The target is a 2'-5' RNA ligase family protein from Candidatus Saccharibacteria.

Target sequence: MNQYKCILNKERIDYEDTDLVQTFTQKYTIVQFFDDIYEDYEYSSDSWPLHSTIVDTFAITWSVDEMVNQLEEVLKDHAIAKSEAGDDRLFGENRQIRVVLLNRSSSLIKLHQDILIVLEKGGLKLNDPQFARDGFLPHATVQRHARLNKGDKVQFTALSIVDMFPNKDPCKRRVLKTITIGG

Starting minibinder sequence: MRERLRELEKILEKDDLEEIKRLAEEVHESIDEDYFELKKILKFVIEKAGNNKKRLKRGIFMIVAYFRGGIY

In silico complex, binder last:
């Protein structure tokens, strides 16, 4: 992925930028972090902690509170997912983004599917549906500070809901809630 | 949709307003009707920005961020 310089400018413009910003709805993703993080942690969109995505960027009709409640209900008695880091692969149109692929283990696929079933009740709309279900391609993008290595055991034990557009700022991410997977 | 988002990313590297407007309109016309949300929002951004280059580029940046998967 090309790293973008954020071009949002604090300068006031006579135009009604509020109308433009209001065109965009909230977006979320659901990830397992492999770095230490805490709720309400806010970070730059080009400096993610090490993580693997279980549900790629989506919009939903539910409020955040309703989404959290529904996810807590399904996850409290759910089994954790286990996988293993495999080969590197280059993602993106220019093959500029290095990721570590994760095995599509049965437990990881089940976790992914069970979460999607719940979110669909709330009016889930995925940005990129071809990467869900049969197209689910679990991976961990290599970060400047950290990466997974081939053969590493990987566990999905706590899922974090990330606000992809906090305060309508696409240059920021914010961890809204982390839900422990029971098991 | 990824191809269209990549084209929009390249527009952000331009500095000439008329070139940016022309390229943005070309991308808008090329968007498959199945991606109606992207197509509609891009049209709105182009119209609302008018001749304000900063506003146009900000809107295009927001579209790319909004529709891209958060990570690969």
């Amino acid at each position: 992925m090309n790293q973008y310089k954020c071009i949002l400018n604090k300068e006031r413009i006579d135009y009604e930028d509020t109308d433009l910003v209001q065109t965009f709805t909230q977006k979320y993703t659901i990830v397992q972090f492999f770095d230490d993080i805490y709720e309400d942690y806010e970070y730059s969109s080009d400096s993610w902690p090490l993580h693997s995505t279980i549900v790629d960027t989506f919009a939903i009709t539910w409020s955040v509170d309703e989404m959290v409640n529904q996810l807590e209900e399904v996850l409290k008695d759910h089994a954790i997912a286990k996988s293993e880091a495999g080969d590197d692969r280059l993602f993106g149109e220019n093959r500029q983004i290095r990721v570590v692929l994760l095995n599509r283990s049965s437990s990881l696929i089940k976790l992914h599917q069970d979460i999607l079933i719940v979110l669909e009740k709330g009016g889930l709309k995925l940005n990129d549906p071809q990467f869900a279900r049969d197209g689910f391609l679990p991976h961990a993008t290599v970060q400047r500070h950290a990466r997974l290595n081939k053969g590493d055991k990987v566990q999905f034990t706590a899922l974090s809901i990330v606000d992809m557009f906090p305060n309508k700022d696409p240059c920021k991410r914010r961890v809204l809630k982390t839900i422990t997977i029971g098991g | 949709m990824r191809e269209r988002l990549r084209e929009l990313e390249k527009i952000l590297e331009k500095d000439d307003l008329e070139e940016i407007k022309r390229l943005a309109e070309e991308v808008h016309e090329s968007i498959d009707e199945d991606y109606f949300e992207l197509k509609k929002i891009l049209k709105f951004v182009i119209e609302k920005a008018g001749n304000n280059k900063k506003r146009l580029k900000r809107g295009i940046f927001m579209i790319v961020a909004y529709f891209r998967g958060g990570i690969y």

All structures here are predicted, and every change in binding is a computational model's assessment of them rather than a measurement.

## Variant 1: positions 3 and 58

The binder receives lysine in place of Glu3 and tryptophan in place of Arg58. Glu3, in helix 1, has no lasting contact with the target, while Arg58, in helix 4, rests against target Leu8.

The calculation favors this variant, which becomes the parent. Lys3 stays free of the target, but Trp58 meets target Arg12, Leu20 and Val21, and binder Arg6 loses its salt bridge to target Glu93. A broad ring covering nonpolar side chains plausibly explains the gain, although this pair alone cannot assign the credit.

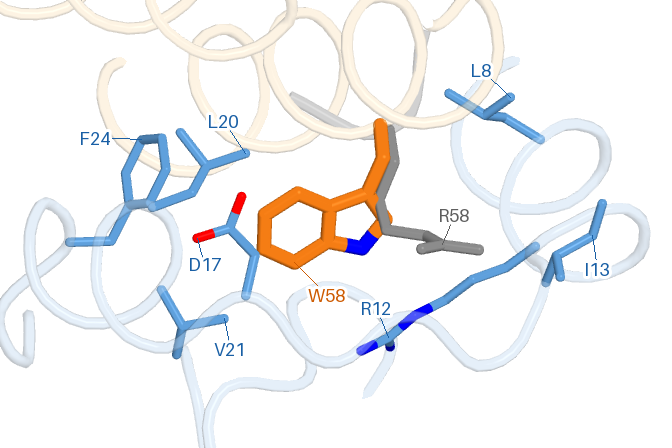
Tryptophan (orange) in place of binder Arg58 (gray), with target residues including Leu8, Arg12, Leu20 and Val21 in blue. Each close-up shows one of several predicted models, with close polar atoms joined by dashes; the text counts only contacts that most of the models share.

## Variant 2: positions 58 and 71

Valine stands in place of Trp58, and histidine in place of loop residue Ile71. The tryptophan covers target Arg12, Leu20 and Val21; the isoleucine touches target Phe131 and His139, with a backbone hydrogen bond to the latter.

The pair is disfavored, and the parent stays. Val58 reaches only target Tyr15, and His71 lies against target Trp48. Either the smaller side chain or the altered loop contacts could be responsible.

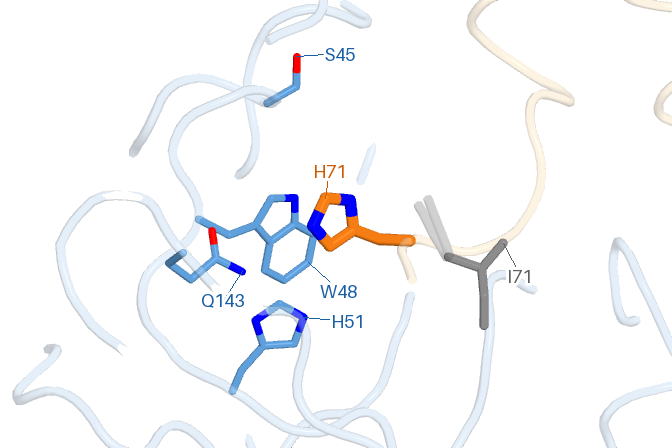
Histidine in place of Ile71 near target Trp48 and His51, with the parent laid onto the new pose.

## Variant 3: positions 63 and 68

Helix 4 takes tyrosine in place of Ile63, which contacts target Phe24, and asparagine in place of Arg68, which grazes target Thr57 and Asn127.

The calculation disfavors the combination, so neither is kept. Tyr63 still meets Phe24, and the Asn68 backbone hydrogen-bonds to Asn127. These contacts do not explain the decline.

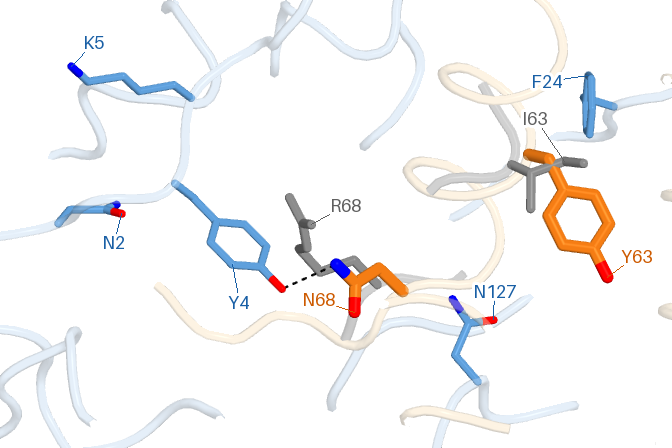
Tyrosine in place of Ile63 and asparagine in place of Arg68, with target Tyr4, Phe24 and Asn127.

## Variant 4: position 70

Valine goes in place of Gly70, a loop residue whose backbone hydrogen-bonds to target Asp56.

The calculation is indifferent, and glycine remains. Val70 preserves the bond and adds contact with target Trp48 and Met164. Losses elsewhere may offset this, as binder Ile41 leaves target Thr23 and binder Phe61 leaves target Pro170.

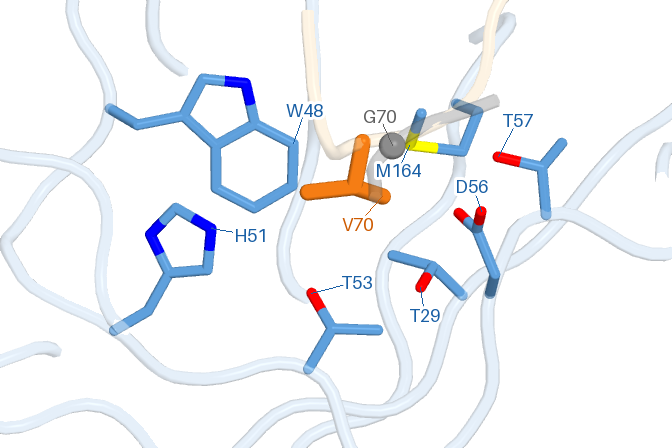
Valine in place of Gly70, with target Trp48, Asp56 and Met164.

## Variant 5: position 54

This variant has aspartate in place of Lys54, which lies in helix 4 against target Ile13.

It is neither favored nor disfavored, and is set aside. Asp54 forms a salt bridge with target Arg12, and binder Glu37 forms another with target Lys125. Such pairs may only just repay the cost of taking charges out of water.

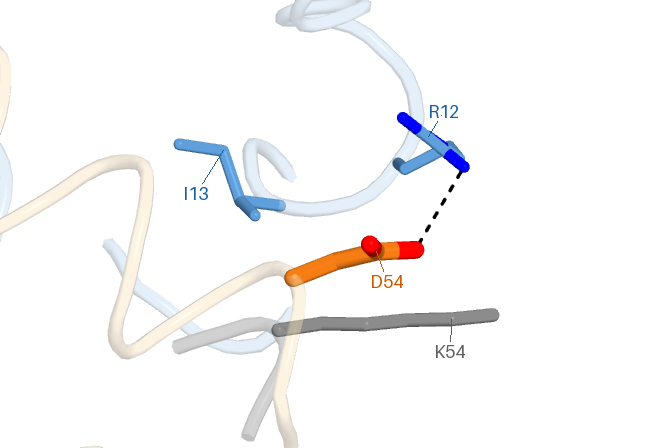
Aspartate in place of Lys54, beside target Arg12 and Ile13.

## Variant 6: position 71

Methionine appears in place of Ile71, the loop residue touching target Phe131 and His139.

Predicted binding is essentially unchanged, and the parent stands. Met71 merely brushes target Asp56, which suggests that the isoleucine's contacts contribute little.

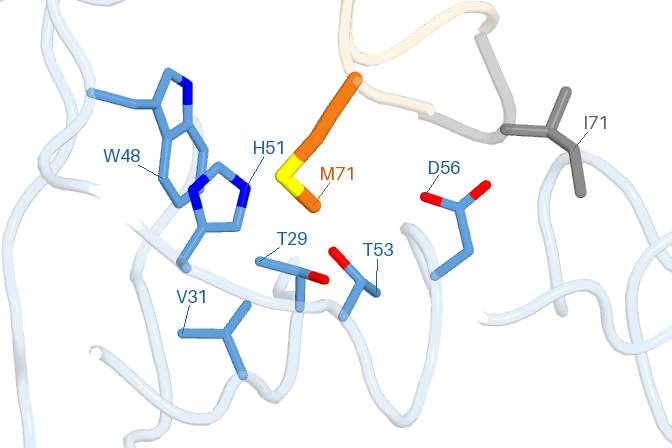
Methionine in place of Ile71 near target Trp48 and Asp56, with the parent laid onto the new pose.

## Variant 7: position 72

The chain ends with glutamate in place of Tyr72. The tyrosine lies against target Phe91, Gly92 and Ile97, and its backbone hydrogen-bonds to target Thr141.

The calculation has no clear preference, so tyrosine stays. Glu72 finds no stable partner, while binder Glu37 pairs with target Lys125 and the backbone of binder Arg68 bonds to target Asn127. Either the terminal ring matters little or these gains compensate for it.

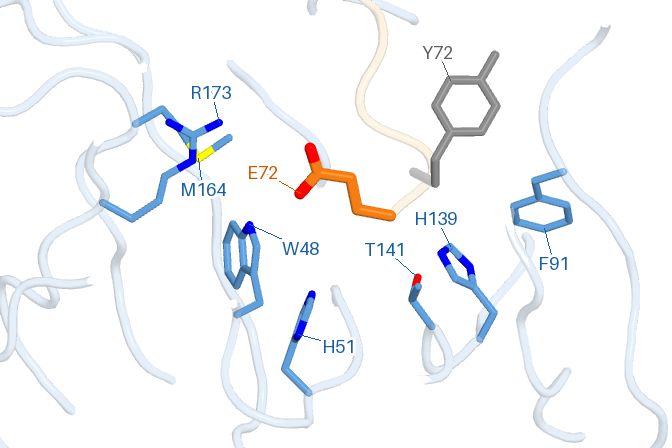
Glutamate in place of Tyr72, with target Phe91, His139 and Thr141.

## Variant 8: position 44

Helix 3 carries leucine in place of Phe44, whose ring contacts target Asp19, Leu20 and Thr23.

This replacement is favored by the calculation and passes into the parent. Leu44 touches only Thr23, but binder Val45 and Trp58 now reach target Phe24, and binder Lys48 reaches Leu20. The smaller side chain may let its neighbors settle closer, outweighing contacts lost by binder Ala65 and Ile71.

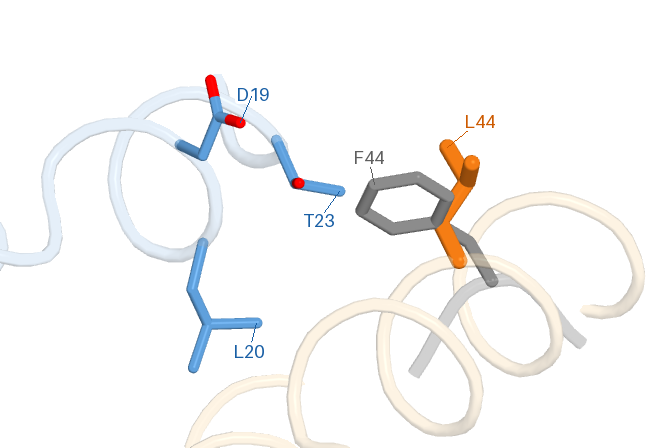
Leucine in place of Phe44, with target Asp19, Leu20 and Thr23.

## Variant 9: positions 40 and 66

Glutamine is introduced in place of both Lys40, which has no regular target partner, and Tyr66. From helix 4, the tyrosine contacts target Phe24, Thr25, Lys27 and Phe165, with hydrogen bonds to Thr25 and Asn127.

The variant comes out level with the parent and is not adopted. Gln40 remains unengaged. Gln66 loses the aromatic contacts but still touches Lys27 and bonds to the Thr25 backbone and Asn127, so it may preserve enough of the tyrosine's polar role.

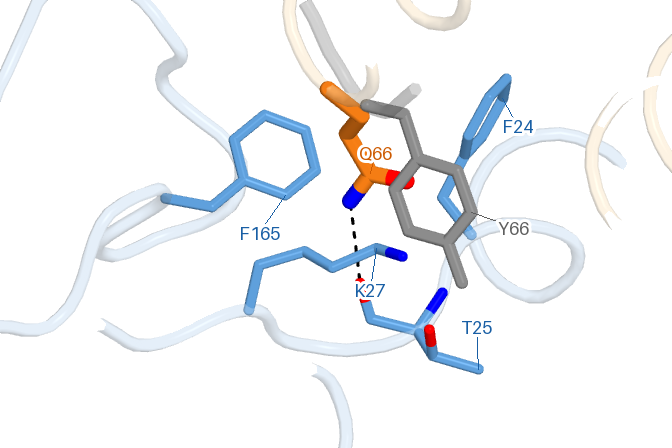
Glutamine in place of Tyr66, with target Phe24, Thr25, Lys27 and Phe165.

## Variant 10: position 65

Glycine sits in place of Ala65, a helix 4 residue in faint contact with target Pro170.

The calculation disfavors it, and alanine is retained. Gly65 skims target Phe165 and Pro170, so the contacts reveal little. Glycine's poor helix-forming tendency, or the space left by the methyl group, may be the cause.

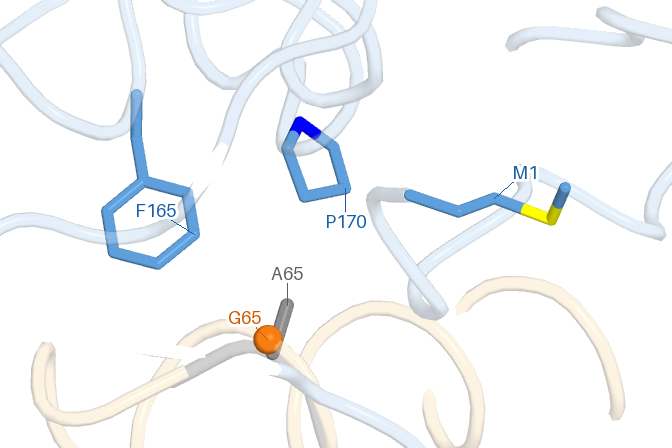
Glycine in place of Ala65, near target Phe165 and Pro170.

## Variant 11: position 58

Arginine returns in place of Trp58, which now spans target Arg12, Ile13, Leu20, Val21 and Phe24.

The reversal is disfavored and discarded. Arg58 hydrogen-bonds to the backbone of target Tyr15 but gives up the ring's packing. This single replacement isolates the benefit of tryptophan, which probably comes from burying a largely hydrophobic patch.

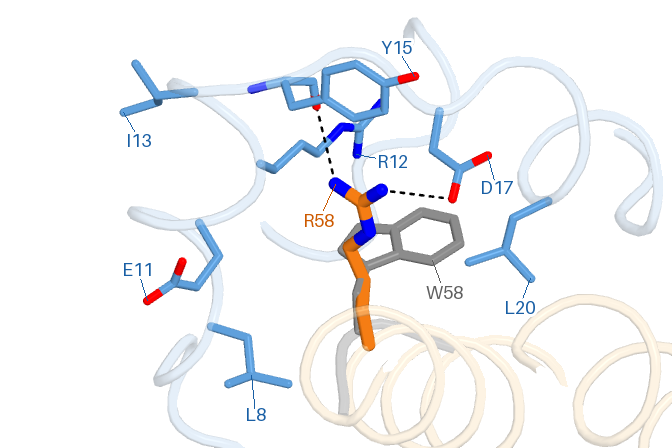
Arginine in place of Trp58, with target Arg12, Ile13, Tyr15 and Leu20.

## Variant 12: positions 2 and 58

Lysine in place of Arg2 accompanies isoleucine in place of Trp58. Arg2, in helix 1, forms a salt bridge with target Asp128, and Trp58 covers the patch around target Leu20.

The calculation disfavors the pair, leaving the parent as it is. Lys2 only grazes target Glu93 and Asp128, Ile58 holds only target Ile13, and binder Met62 loses target Phe165 and Pro170. Hydrophobicity without breadth seems insufficient at position 58, though the missing salt bridge may share the blame.

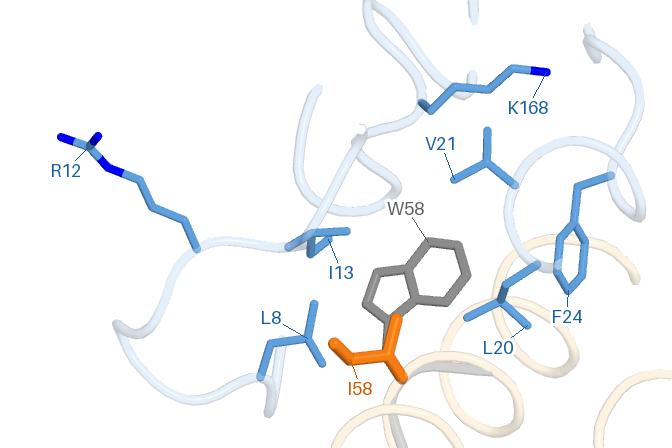
Isoleucine in place of Trp58, with target Ile13, Leu20, Val21 and Phe24.

## Variant 13: position 64

Helix 4 receives leucine in place of Val64, which makes no persistent target contact.

Leucine is disfavored and not carried forward. It too lacks a target partner, while contacts shift elsewhere: binder Phe61 loses target Cys6, and binder Leu12 and Ala65 gain target Tyr4 and Pro170, respectively. The contacts offer no clear cause; the binder's own packing may be disturbed.

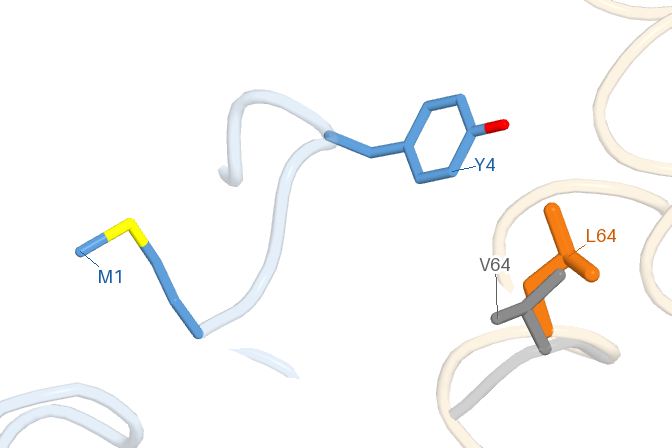
Leucine in place of Val64, with target Met1 and Tyr4.

## Variant 14: position 65

Serine is tried in place of Ala65, whose contact with target Pro170 is marginal.

The calculation rates the two about equally, and alanine stays. Ser65 fits against target Phe165 and Pro170. Together with the glycine result, this suggests that a small side chain serves better here than none.

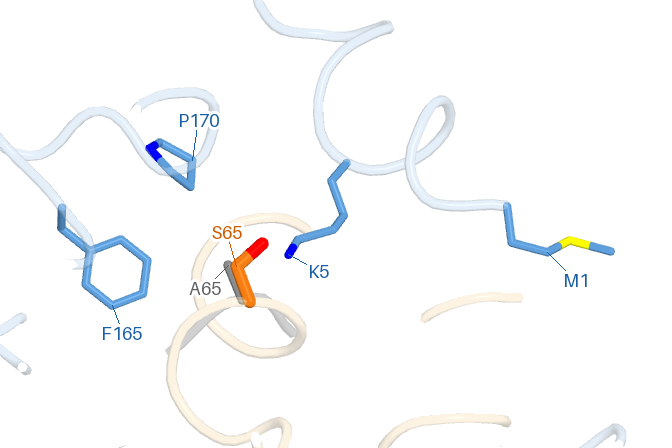
Serine in place of Ala65, near target Phe165 and Pro170.

## Variant 15: position 9

Helix 1 has glycine in place of Glu9, a residue without a settled target contact.

The outcome is neutral, and glutamate is kept. Gly9 is likewise unengaged, while binder Tyr66 gains a backbone hydrogen bond to target Lys27. Glycine seems easier to accommodate here than at position 65.

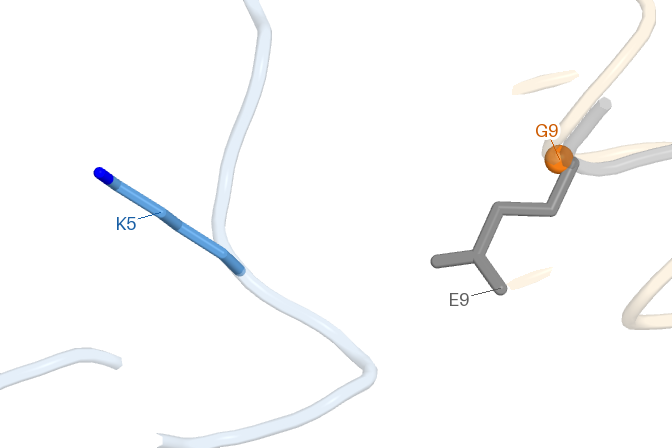
Glycine in place of Glu9, with target Lys5.

## Variant 16: position 61

Arginine goes in place of Phe61, which projects from helix 4 onto target Cys6, Pro170 and Cys171.

The calculation strongly favors this variant, making it the parent. The binder shifts on the target, and Arg61 lies along target Ile7 and Leu8. Binder Glu9 also reaches Ile7, and Trp58 gains packing against target Tyr15 and a hydrogen bond to its backbone. In exchange, binder Val45 leaves target Leu20, and both Val45 and Trp58 leave target Phe24. Since Arg61 forms no salt bridge, the gain probably reflects the new seating allowed by its long, flexible side chain.

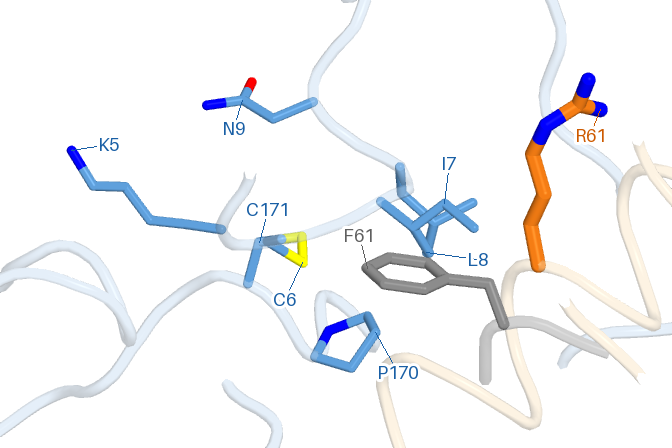
Arginine in place of Phe61, with target Cys6, Ile7, Leu8, Pro170 and Cys171.

## The resulting design

Variant 16 is the best design overall, strongly favored over the start and with a confidently predicted interface. It carries Lys3, Leu44, Trp58 and Arg61.

Final sequence: MRKRLRELEKILEKDDLEEIKRLAEEVHESIDEDYFELKKILKLVIEKAGNNKKRLKWGIRMIVAYFRGGIY

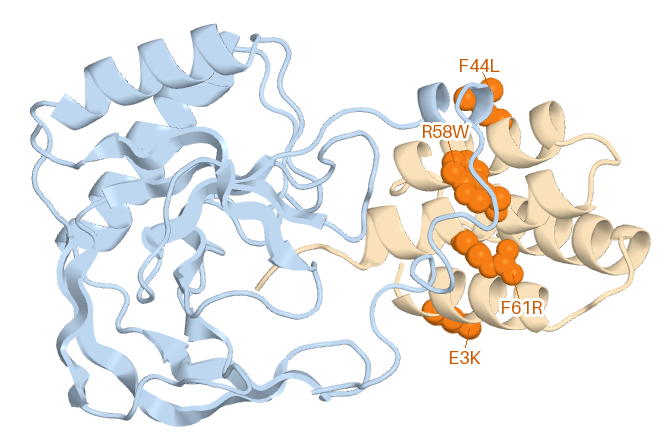
The final complex, with the target pale blue, the binder pale orange and side chains that differ from the start as orange spheres.

## What the target wants from a binder

The predictions favor an interface carried by binder helix 4 and supported by helix 3. Position 58 calls for a broad aromatic side chain: tryptophan covers target Leu20 and Val21 and bonds to the Tyr15 backbone. Arginine is preferred to phenylalanine at position 61, beside target Ile7 and Leu8, and leucine to phenylalanine at position 44, beside target Thr23.

Binder Ile41, Met62, Ile63 and Tyr66 surround target Phe24, suggesting a need for nonpolar surface there, although hydrogen-bonding glutamine appears tolerated at position 66. Position 65 suits a small residue, alanine or serine, next to target Pro170.

The calculation argues against arginine at 58, glycine at 65 and leucine at 64. Valine or isoleucine at 58 and tyrosine at 63 are also suspect, though each is tested only alongside another replacement. Added peripheral salt bridges and the replacements tried in the binder's terminal loop bring no predicted gain in binding.